The target is an excisionase from Pseudomonadota, or possibly one domain of it: MKNDYSIKNEVPAQSTLLSTRYVRLKLFSELTGYSVKALQRKIEDGIWREGQEYLRGPDGRILVDVLGYDKWVQS

The starting design is an antibody Fv, its heavy (HC) and light (LC) chains each numbered sequentially: VH: QVQLVQSGAEVKKPGSSVKVSCKASGYTFTDYHMHWVRQAPGQGLEWMGWIDPEDGETQYNEKFKGRVTITADKSTSTAYMELSSLRSEDTAVYYCARLHGIEGYWGQGTTVTVSS VL: DIQMTQSPSSLSASVGDRVTITCKASQNIYFFFAWYQQKPGKAPKSLISSASRLQSGVPSRFSGSGSGTDFTLTISSLQPEDFATYFCQQFGSSPLTFGQGTKVEIK

Predicted structure:
Amino acid sequence: MKNDYSIKNEVPAQSTLLSTRYVRLKLFSELTGYSVKALQRKIEDGIWREGQEYLRGPDGRILVDVLGYDKWVQS
Amino acid sequence: QVQLVQSGAEVKKPGSSVKVSCKASGYTFTDYHMHWVRQAPGQGLEWMGWIDPEDGETQYNEKFKGRVTITADKSTSTAYMELSSLRSEDTAVYYCARLHGIEGYWGQGTTVTVSS
Amino acid sequence: DIQMTQSPSSLSASVGDRVTITCKASQNIYFFFAWYQQKPGKAPKSLISSASRLQSGVPSRFSGSGSGTDFTLTISSLQPEDFATYFCQQFGSSPLTFGQGTKVEIK
């Protein structure tokens, strides 16, 4: 089943970053190589905070903020 | 220090299988995917697949579907790649790698030669 | 599959030269993009991730830029140890794919 790519949109070149800013946790895991469980532990342990590295979407699922992640990696 | 240490070179006949190991140390093995990438002589890099060692989930390049099996043993922090039905064009150096996170690391490579 | 096309395929340069290598993706991959260096007989080495993030231990003369489909690796002042083959890679869509490589040779 391919169901983890729902936030991807058709994007002109100048707006590319905005259309990929929020990705589902499983897609983020696949793209970055962190296991899903390792990412879940970051959220559960408060290492990642809502509004910083992730948001909870309207459907209750975790959306990783790729820009927030990038800031966190550099902190 | 992170290290990925692979098993030694192999010479195989067409139609047989090869299983390459990759022992990880210096990090939490189950926190990262392990990738397998190969490089034929004089050629570029070709992604074969990854495994999530935490739950055994895999993703394979469709080019190798049905011939590649990637596994992991959490107790020994070791990943394995098995390629079956070997052909001469499978002659390559095979790498395990931890990619795309904060830091990337590569194994030393395992040369697999397929010849009659 | 996303095709990654590097330019040039090879180049000759002298120590001290500024070297620019480009990589174009056939589809938008945002910034899910990496650069690798490989010397003959050795494993690849990770240079840059997320298009521009320099990996640990990589000299500051290396830099990466770009997003979307067009990416650039720059070596500001080429050193003897930089003669190698450089590969780009996308990881925004499966299967992960690499560029064909750019060989940087001594003039």
């Amino acid at each position: 089943m391919k169901n983890d790519y729902s936030i991807k949109n058709e994007v002109p070149a100048q707006s590319t970053l905005l259309s990929t800013r929020y990705v589902r946790l499983k897609l983020f895991s696949e793209l970055t190589g962190y296991s899903v469980k390792a990412l879940q532990r970051k959220i559960e342990d408060g290492i990642w905070r809502e509004g910083q590295e992730y948001l909870r979407g309207p459907d209750g699922r975790i959306l990783v903020d790729v820009l927030g992640y990038d800031k966190w990696v550099q902190s | 220090q992170v290290q990925l240490v692979q098993s030694g070179a192999e010479v195989k006949k067409p139609g047989s299988s090869v299983k390459v190991s990759c022992k990880a140390s210096g990090y939490t093995f189950t926190d990262y995917h392990m990738h397998w990438v190969r490089q034929a002589p004089g050629q570029g890099l070709e992604w074969m697949g990854w495994i999530d060692p935490e739950d055994g989930e895999t993703q394979y390049n469709e080019k190798f579907k049905g011939r590649v099996t990637i596994t992991a043993d959490k107790s020994t922090s070791t990943a394995y790649m098995e390629l079956s039905s070997l052909r001469s064009e499978d002659t390559a150096v095979y790498y395990c790698a931890r990619l795309h996170g904060i830091e990337g690391y590569w194994g030393q490579g395992t040369t697999v030669t397929v010849s009659s | 599959d996303i095709q990654m096309t590097q330019s040039p395929s090879s180049l000759s340069a002298s120590v001290g030269d500024r070297v620019t290598i480009t990589c174009k993706a056939s589809q938008n991959i945002y910034f899910f993009f990496a650069w690798y260096q490989q010397k003959p007989g050795k494993a690849p080495k990770s240079l840059i991730s997320s298009a521009s993030r320099l990996q640990s231990g990589v000299p500051s003369r290396f830099s990466g830029s770009g997003s979307g489909t067009d990416f650039t690796l720059t070596i500001s002042s080429l050193q003897p140890e930089d003669f190698a083959t450089y590969f780009c890679q996308q990881f925004g869509s499966s299967p992960l794919t690499f560029g064909q490589g750019t060989k940087v040779e001594i003039k």

Every structure and every effect on binding described here is a computer prediction, not a measurement.

Round 1. With the starting design as the template, what does LC Asn28→Tyr do in CDR-L1?

Result: The mutation is predicted to be neutral. LC Asn28 only grazes target Thr16, and the larger tyrosine finds no lasting partner, so little is lost or gained. The template is unchanged.

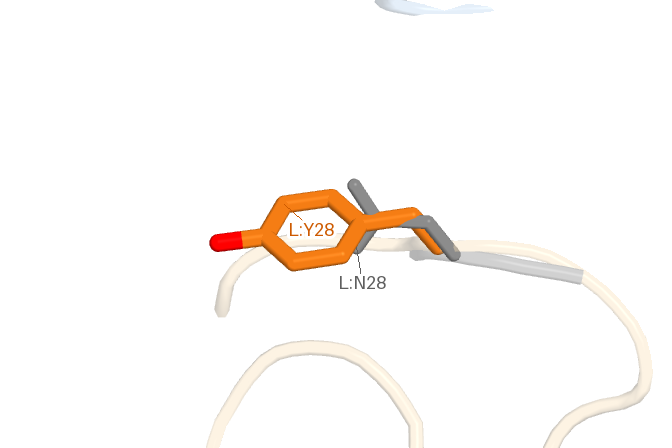
LC Asn28→Tyr, with the old binder overlaid on the new pose, the old side chain gray and the new one orange; target residues, blue in the close-ups, are too distant to appear here. These views use one predicted model apiece and draw its polar contacts as dashes; a bond that most other predictions lack is treated as absent in the text.

Round 2. How does the design respond to LC Phe91→Asn in CDR-L3?

Result: Predicted affinity rises. The phenylalanine rests against target Leu31, whereas the asparagine hydrogen-bonds to that residue's backbone. A small polar amide seems to suit this spot better than an aromatic ring. Elsewhere, HC His100 trades its packing against target Thr32 for contact with Tyr34. LC Asn91 enters the template.

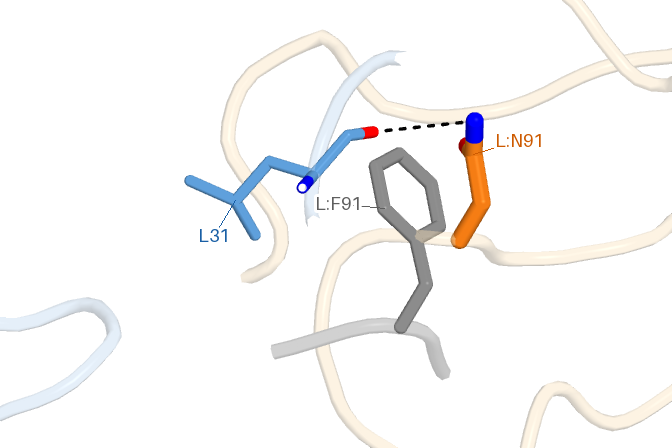
LC Phe91→Asn beside target Leu31.

Round 3. What follows from combining HC Tyr32→His, LC Tyr30→His and LC Ser93→Tyr?

Result: The combination is predicted to be strongly deleterious. In the template, HC Tyr32 lies against target Tyr34, LC Tyr30 hydrogen-bonds to the backbone of target Leu18, and LC Ser93 has no regular partner. The variant cannot be placed reliably on the target, so its contacts are unknown and no single mutation can be blamed. It is set aside.

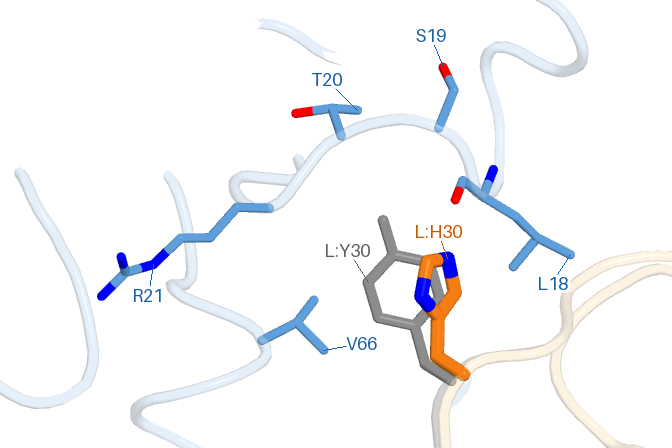
LC Tyr30→His, with the variant overlaid on the earlier pose, near target Leu18, Thr20 and Val66.

Round 4. What is the effect of LC Phe32→Asn in CDR-L1?

Result: Predicted affinity falls sharply. The phenylalanine sits against target Leu31 and Val66, both hydrophobic helix residues, and with asparagine no dependable binding pose emerges. A short polar side chain probably cannot cover this greasy patch, even though the same substitution helps at LC 91. LC Phe32 stays.

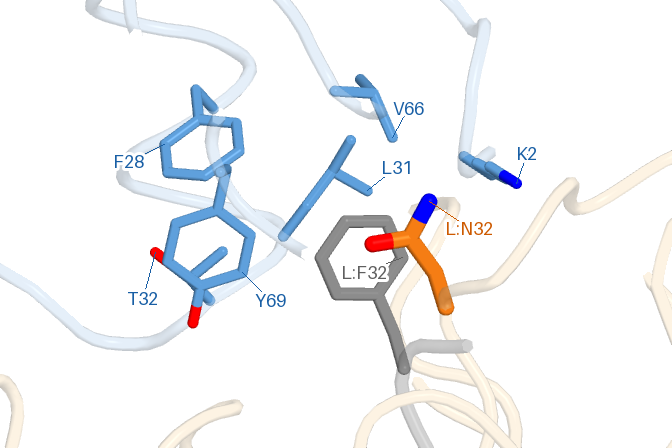
LC Phe32→Asn among target Phe28, Leu31, Val66 and Tyr69.

Round 5. How does LC Asn91→Asp compare with the template?

Result: It is predicted to be deleterious, and the variant's position on the target is uncertain. Aspartate has nearly the shape of asparagine, but it is negatively charged and lacks the amide NH₂. If the bond to target Leu31 goes to a backbone carbonyl, aspartate would have no hydrogen to offer it. The asparagine is retained.

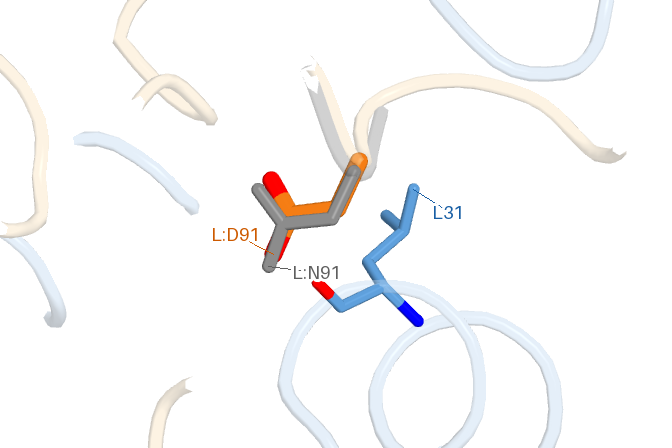
LC Asn91→Asp next to target Leu31, with the variant overlaid on the earlier pose.

Round 6. What happens with HC Asp31→Asn, HC Ile102→Leu and LC Phe32→Tyr together?

Result: There is a large fall in predicted affinity. HC Asp31 makes a main-chain hydrogen bond with target Ser35 and touches Ala38, HC Ile102 meets target Trp72 and Val73, and LC Phe32 covers target Leu31 and Val66. Each swap is conservative, but together they remove a charge, move a branch point and add a hydroxyl at a hydrophobic site. With no trustworthy model of the complex, their effects cannot be separated. None is kept.

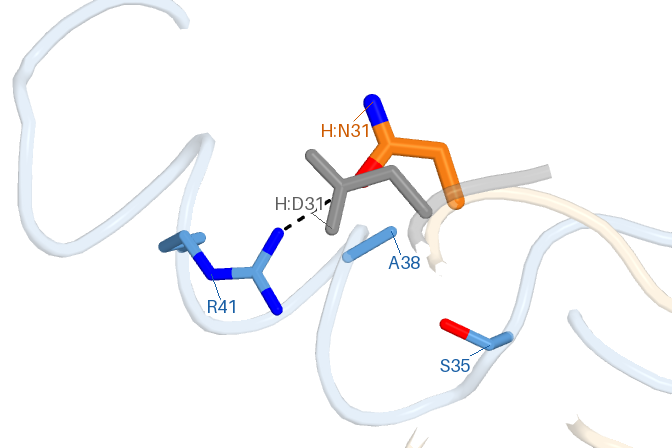
HC Asp31→Asn near target Ser35, Ala38 and Arg41.

Round 7. In CDR-H3, what comes of HC Leu99→Ser with HC His100→Asn?

Result: The pair is predicted to be deleterious. HC Leu99 only brushes target Thr32, while HC His100 lies along the target loop at Gly33 and Tyr34. Both replacements are smaller and may fit this stretch less snugly, but the variant's pose is too uncertain to confirm that. The template stands.

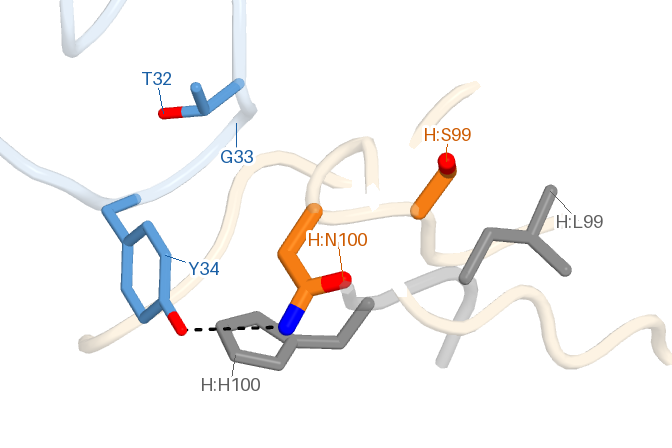
HC His100→Asn and HC Leu99→Ser beside target Thr32, Gly33 and Tyr34.

Round 8. How does the design fare with HC Asp52→Tyr and LC Tyr30→Trp?

Result: Predicted affinity falls steeply. HC Asp52, in CDR-H2, nestles against target Ser35, and LC Tyr30 bonds to the backbone of target Leu18. Both mutations add bulk, so crowding at either site is plausible, although no clear binding arrangement is available to show it. Both are discarded.

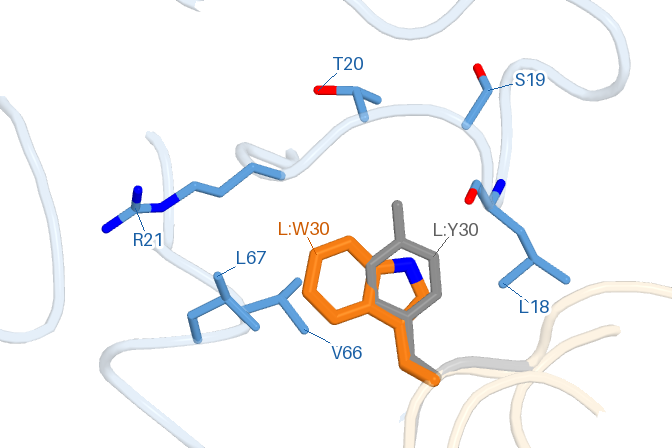
LC Tyr30→Trp, with the variant overlaid on the earlier pose, near target Leu18, Thr20, Val66 and Leu67.

Round 9. What do HC Asp31→Gly, HC Tyr32→Pro and LC Tyr30→His do as a set?

Result: The set is predicted to be highly deleterious. The two CDR-H1 residues engage target Tyr34, Ser35 and Ala38, and LC Tyr30 reaches the backbone of target Leu18. A flexible glycine followed by a rigid proline could reshape CDR-H1 as well as strip its side-chain contacts. That remains a guess, since the variant has no credible pose and the LC mutation may also contribute. The template is left as it is.

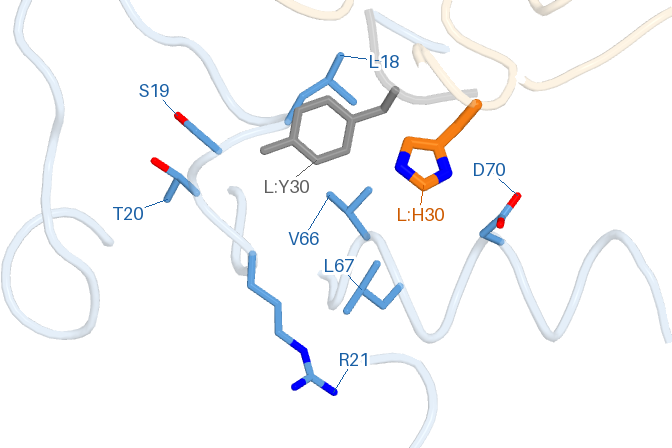
LC Tyr30→His near target Leu18, Thr20, Arg21 and Val66.

Round 10. What is the outcome of HC Asp52→Glu, LC Gln27→Leu and LC Tyr30→Gly?

Result: Predicted affinity holds about level, though the pose shifts. The longer HC Glu52 keeps the contact with target Ser35 and adds a hydrogen bond to the backbone of Val36. LC Gly30 gives up the bond to target Leu18, and LC 27 has no stable contact either way. The gain and loss may cancel, or both may be minor. The mutations are not carried forward.

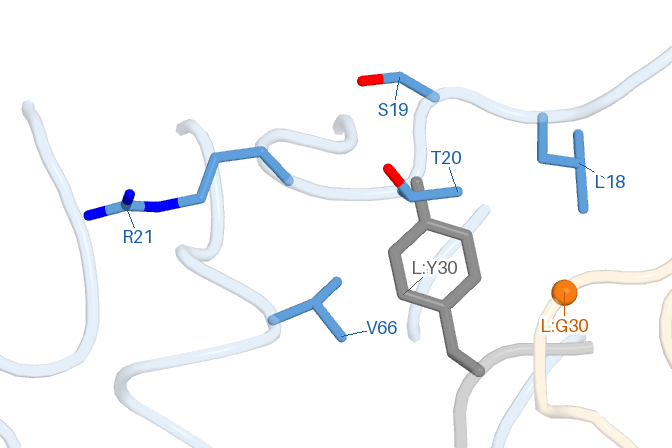
LC Tyr30→Gly near target Leu18, Ser19, Thr20 and Val66.

Round 11. What about HC Glu103→Arg, LC Ser52→Asp and LC Asn91→Phe?

Result: Predicted affinity falls, and the modelled complex becomes unreliable. HC Glu103 has no consistent target partner, and LC Ser52 only skims target Gln74. Restoring phenylalanine at LC 91 removes the side chain that bonds to the backbone of target Leu31. Round 2 makes this the likeliest cause, though the charge changes could matter too. All three are dropped.

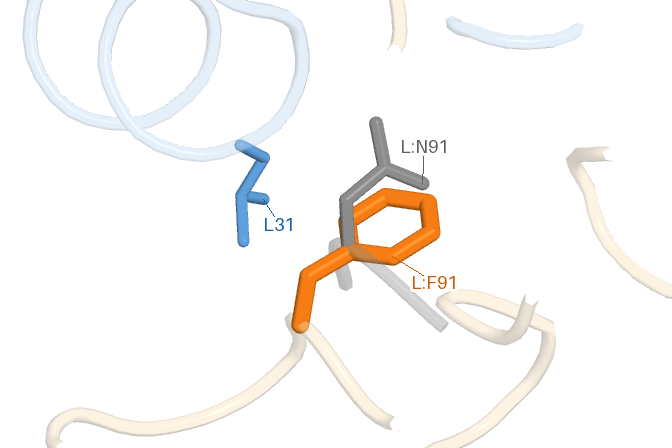
LC Asn91→Phe beside target Leu31.

Round 12. How do HC Asp31→Ser, HC His33→Tyr and HC His100→Gly affect the design?

Result: Together they are predicted to be severely deleterious. HC Asp31 contacts target Ser35 and Ala38. HC His33 hydrogen-bonds to target Ser29 and pairs its backbone with Gly33, while HC His100 presses on Gly33 and Tyr34. Changing all three probably spoils the fit around this target loop, but the variant yields no convincing pose to check. The template keeps its residues.

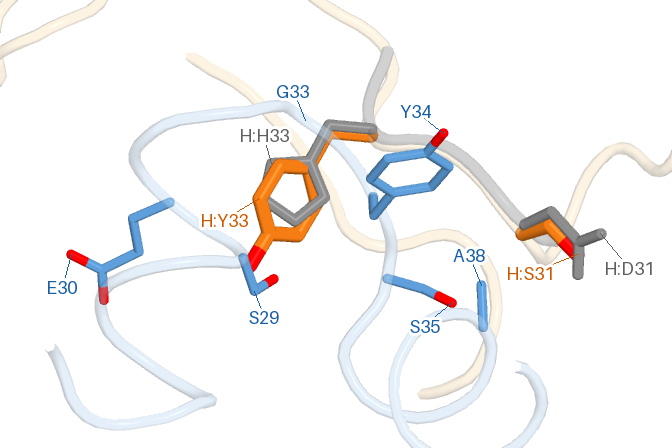
HC His33→Tyr and HC Asp31→Ser, with the variant overlaid on the earlier pose, near target Ser29, Gly33, Tyr34 and Ser35.

Round 13. What happens when HC Gly101→Asn is paired with LC Asn28→Tyr?

Result: Predicted affinity rises substantially. HC Gly101, in CDR-H3, makes only glancing contact with target Thr32 and Tyr69. The asparagine fits against both, hydrogen-bonds to Tyr69 and forms a main-chain bond with Thr32. The pose shifts, HC His33 gains a bond to the backbone of target Tyr34, and HC His100 now touches target Thr32 and bonds to its backbone. LC 28 has no persistent contact before or after, and its mutation was neutral in round 1, so HC Asn101 is the probable source of the gain, though it is not tested alone. Both join the template.

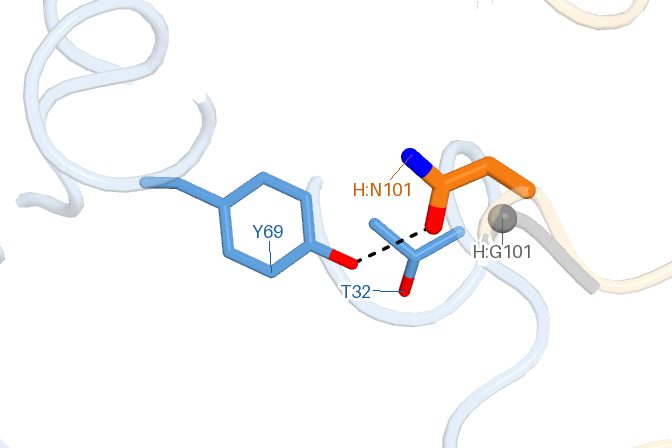
HC Gly101→Asn beside target Thr32 and Tyr69.

Round 14. What is the effect of HC Asn101→Val with LC Asn91→Phe?

Result: This pair is predicted to be deleterious. HC Val101 preserves the main-chain bond to target Thr32 and the packing against Thr32 and Tyr69, but it cannot hydrogen-bond to Tyr69. LC Phe91 replaces bonds to the backbone of target Glu30 and Leu31 with simple contact against Leu31. LC Tyr30 and LC Phe32 gain contact with target Leu18, and LC Phe32 also with target Phe28, yet this apparently does not offset the lost polar bonds. The two mutations cannot be weighed separately, and both asparagines remain.

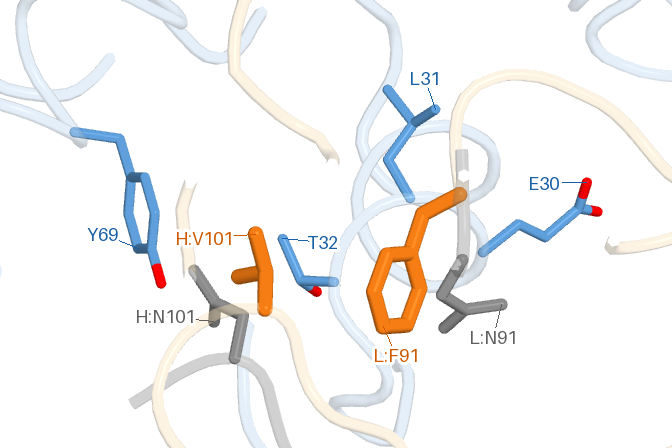
HC Asn101→Val and LC Asn91→Phe with target Glu30, Leu31, Thr32 and Tyr69.

Round 15. What comes of HC Glu54→Ser, HC Gly104→Ser and LC Tyr30→Leu?

Result: The trio is predicted to be beneficial. HC Ser54 touches target Lys37 as the glutamate does, and HC 104 still has no firm contact. LC Tyr30 hydrogen-bonds to target Thr20 and lies against Thr20, Val66 and Leu67, whereas leucine only grazes Leu17 and Val66. HC Asp31 gains a backbone hydrogen bond to target Ser35, while LC Phe31 loses contact with target Tyr69. These contacts do not explain the improvement or single out a cause. All three mutations pass into the template.

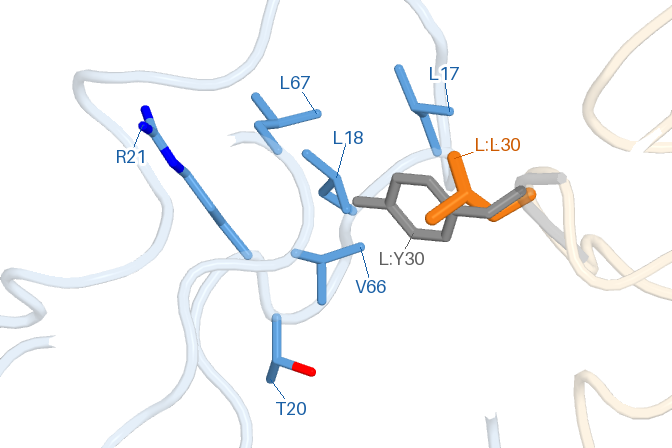
LC Tyr30→Leu near target Leu17, Thr20, Val66 and Leu67.

Round 16. What does LC Ser93→Lys do in CDR-L3?

Result: It is predicted to be neutral. Neither side chain engages the target in a sustained way, so the added positive charge seems to have nothing to act on. The serine stays.

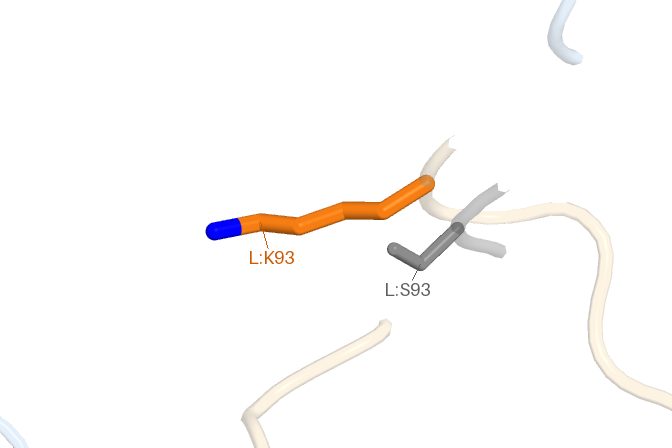
LC Ser93→Lys, with no target residue near enough to draw.

Round 17. How does the design respond to HC Tyr32→Met and HC His100→Trp?

Result: Predicted affinity falls a long way. HC Met32 still meets target Tyr34. HC Trp100 also touches Tyr34 and adds a hydrogen bond to target Tyr69, but it loses the histidine's backbone bond to Thr32 and its packing against Thr32 and Gly33. HC Asp52 also loses a bond to the backbone of target Val36. The larger ring may fit poorly against the target loop, though the loss of the aromatic ring at HC 32 could share the blame. Neither is adopted.

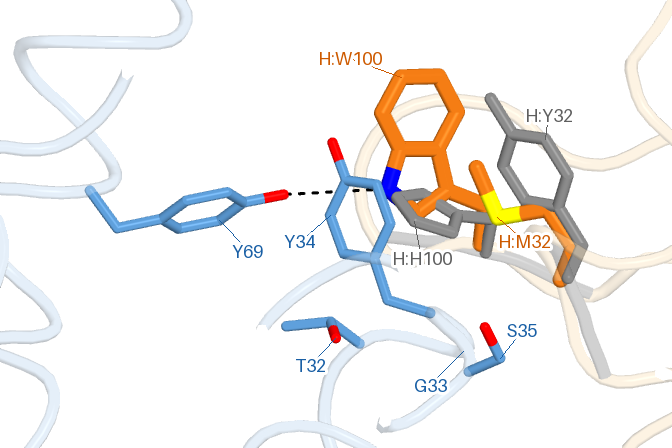
HC His100→Trp and HC Tyr32→Met around target Thr32, Gly33, Tyr34 and Tyr69.

Round 18. What follows from HC Asn101→Asp, LC Leu30→Arg and LC Gly92→Asp?

Result: Predicted affinity is essentially unchanged. HC Asp101 keeps the hydrogen bonds to target Thr32 and Tyr69 and still touches Thr32, though it no longer packs against Tyr69. LC Arg30 gives up only faint contacts, and LC 92 brushes target Leu31 either way. LC Phe32 gains contact with target Thr32, LC Phe31 loses target Asp70, and HC Glu57 comes near the like-charged target Glu30. The preserved hydrogen bonds may be why the design holds up. The template is retained.

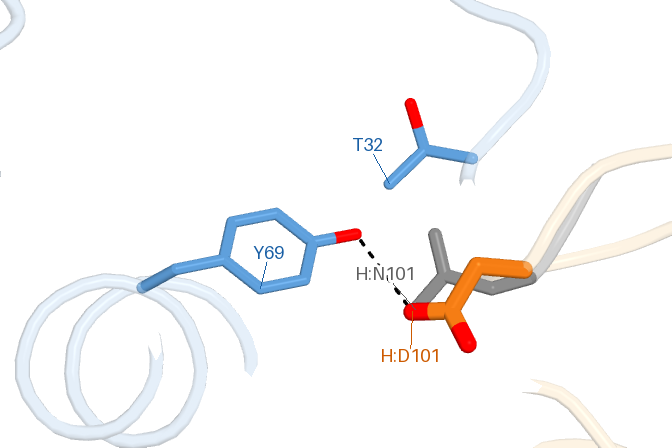
HC Asn101→Asp beside target Thr32 and Tyr69.

The best design is the template from round 15, with a confidently modelled interface and a predicted affinity far above that of the start. It carries HC Glu54→Ser, HC Gly101→Asn, HC Gly104→Ser, LC Asn28→Tyr, LC Tyr30→Leu and LC Phe91→Asn.

Its sequence is: VH: QVQLVQSGAEVKKPGSSVKVSCKASGYTFTDYHMHWVRQAPGQGLEWMGWIDPSDGETQYNEKFKGRVTITADKSTSTAYMELSSLRSEDTAVYYCARLHNIESYWGQGTTVTVSS VL: DIQMTQSPSSLSASVGDRVTITCKASQYILFFFAWYQQKPGKAPKSLISSASRLQSGVPSRFSGSGSGTDFTLTISSLQPEDFATYFCQQNGSSPLTFGQGTKVEIK

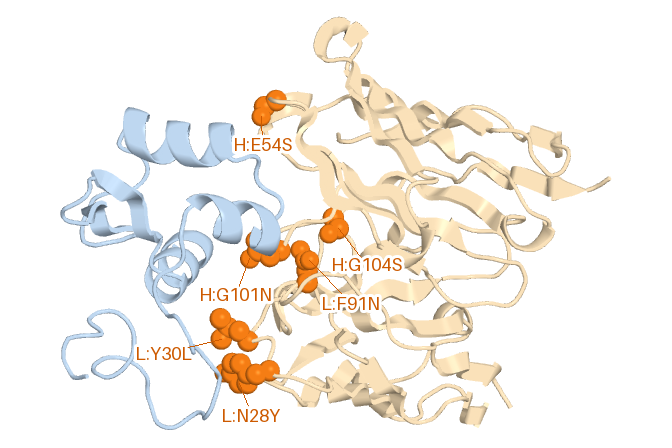
The whole final complex, with the target pale blue, the binder pale orange and the side chains that differ from the start as orange spheres.

Against this target, the predictions favor a binder that hydrogen-bonds along the stretch from Ser29 to Val36, largely through the target's backbone. At LC 91 they favor a neutral amide, which bonds to target Glu30 and Leu31, over phenylalanine or aspartate. At HC 101 they favor a small polar side chain that reaches target Tyr69: asparagine, with aspartate apparently tolerated. HC His33, Tyr32 and His100 fit around target Gly33 and Tyr34, with HC Asp31 and Asp52 beside Ser35. In the final model, HC Asp31 and Glu57 also form salt bridges with target Arg41 and Lys26.

Next to this polar core, the predictions favor hydrophobic cover: LC Phe32 on target Leu31, LC Phe31 on Val66 and HC Ile102 on Val73. The edge looks more forgiving. LC Tyr28 ends up against target Thr16 and Leu17 without a demonstrated benefit, LC 93 accepts lysine, and LC 30 can be glycine, leucine or arginine in combinations that hold or improve predicted affinity.

The clearest things to avoid are asparagine at LC 32 and either an acid or a phenylalanine at LC 91. Replacing HC Asp31, Tyr32, His33 or His100, or putting a bulky ring at HC 52, also goes with lower predicted affinity, although those mutations are seen only in combination with others.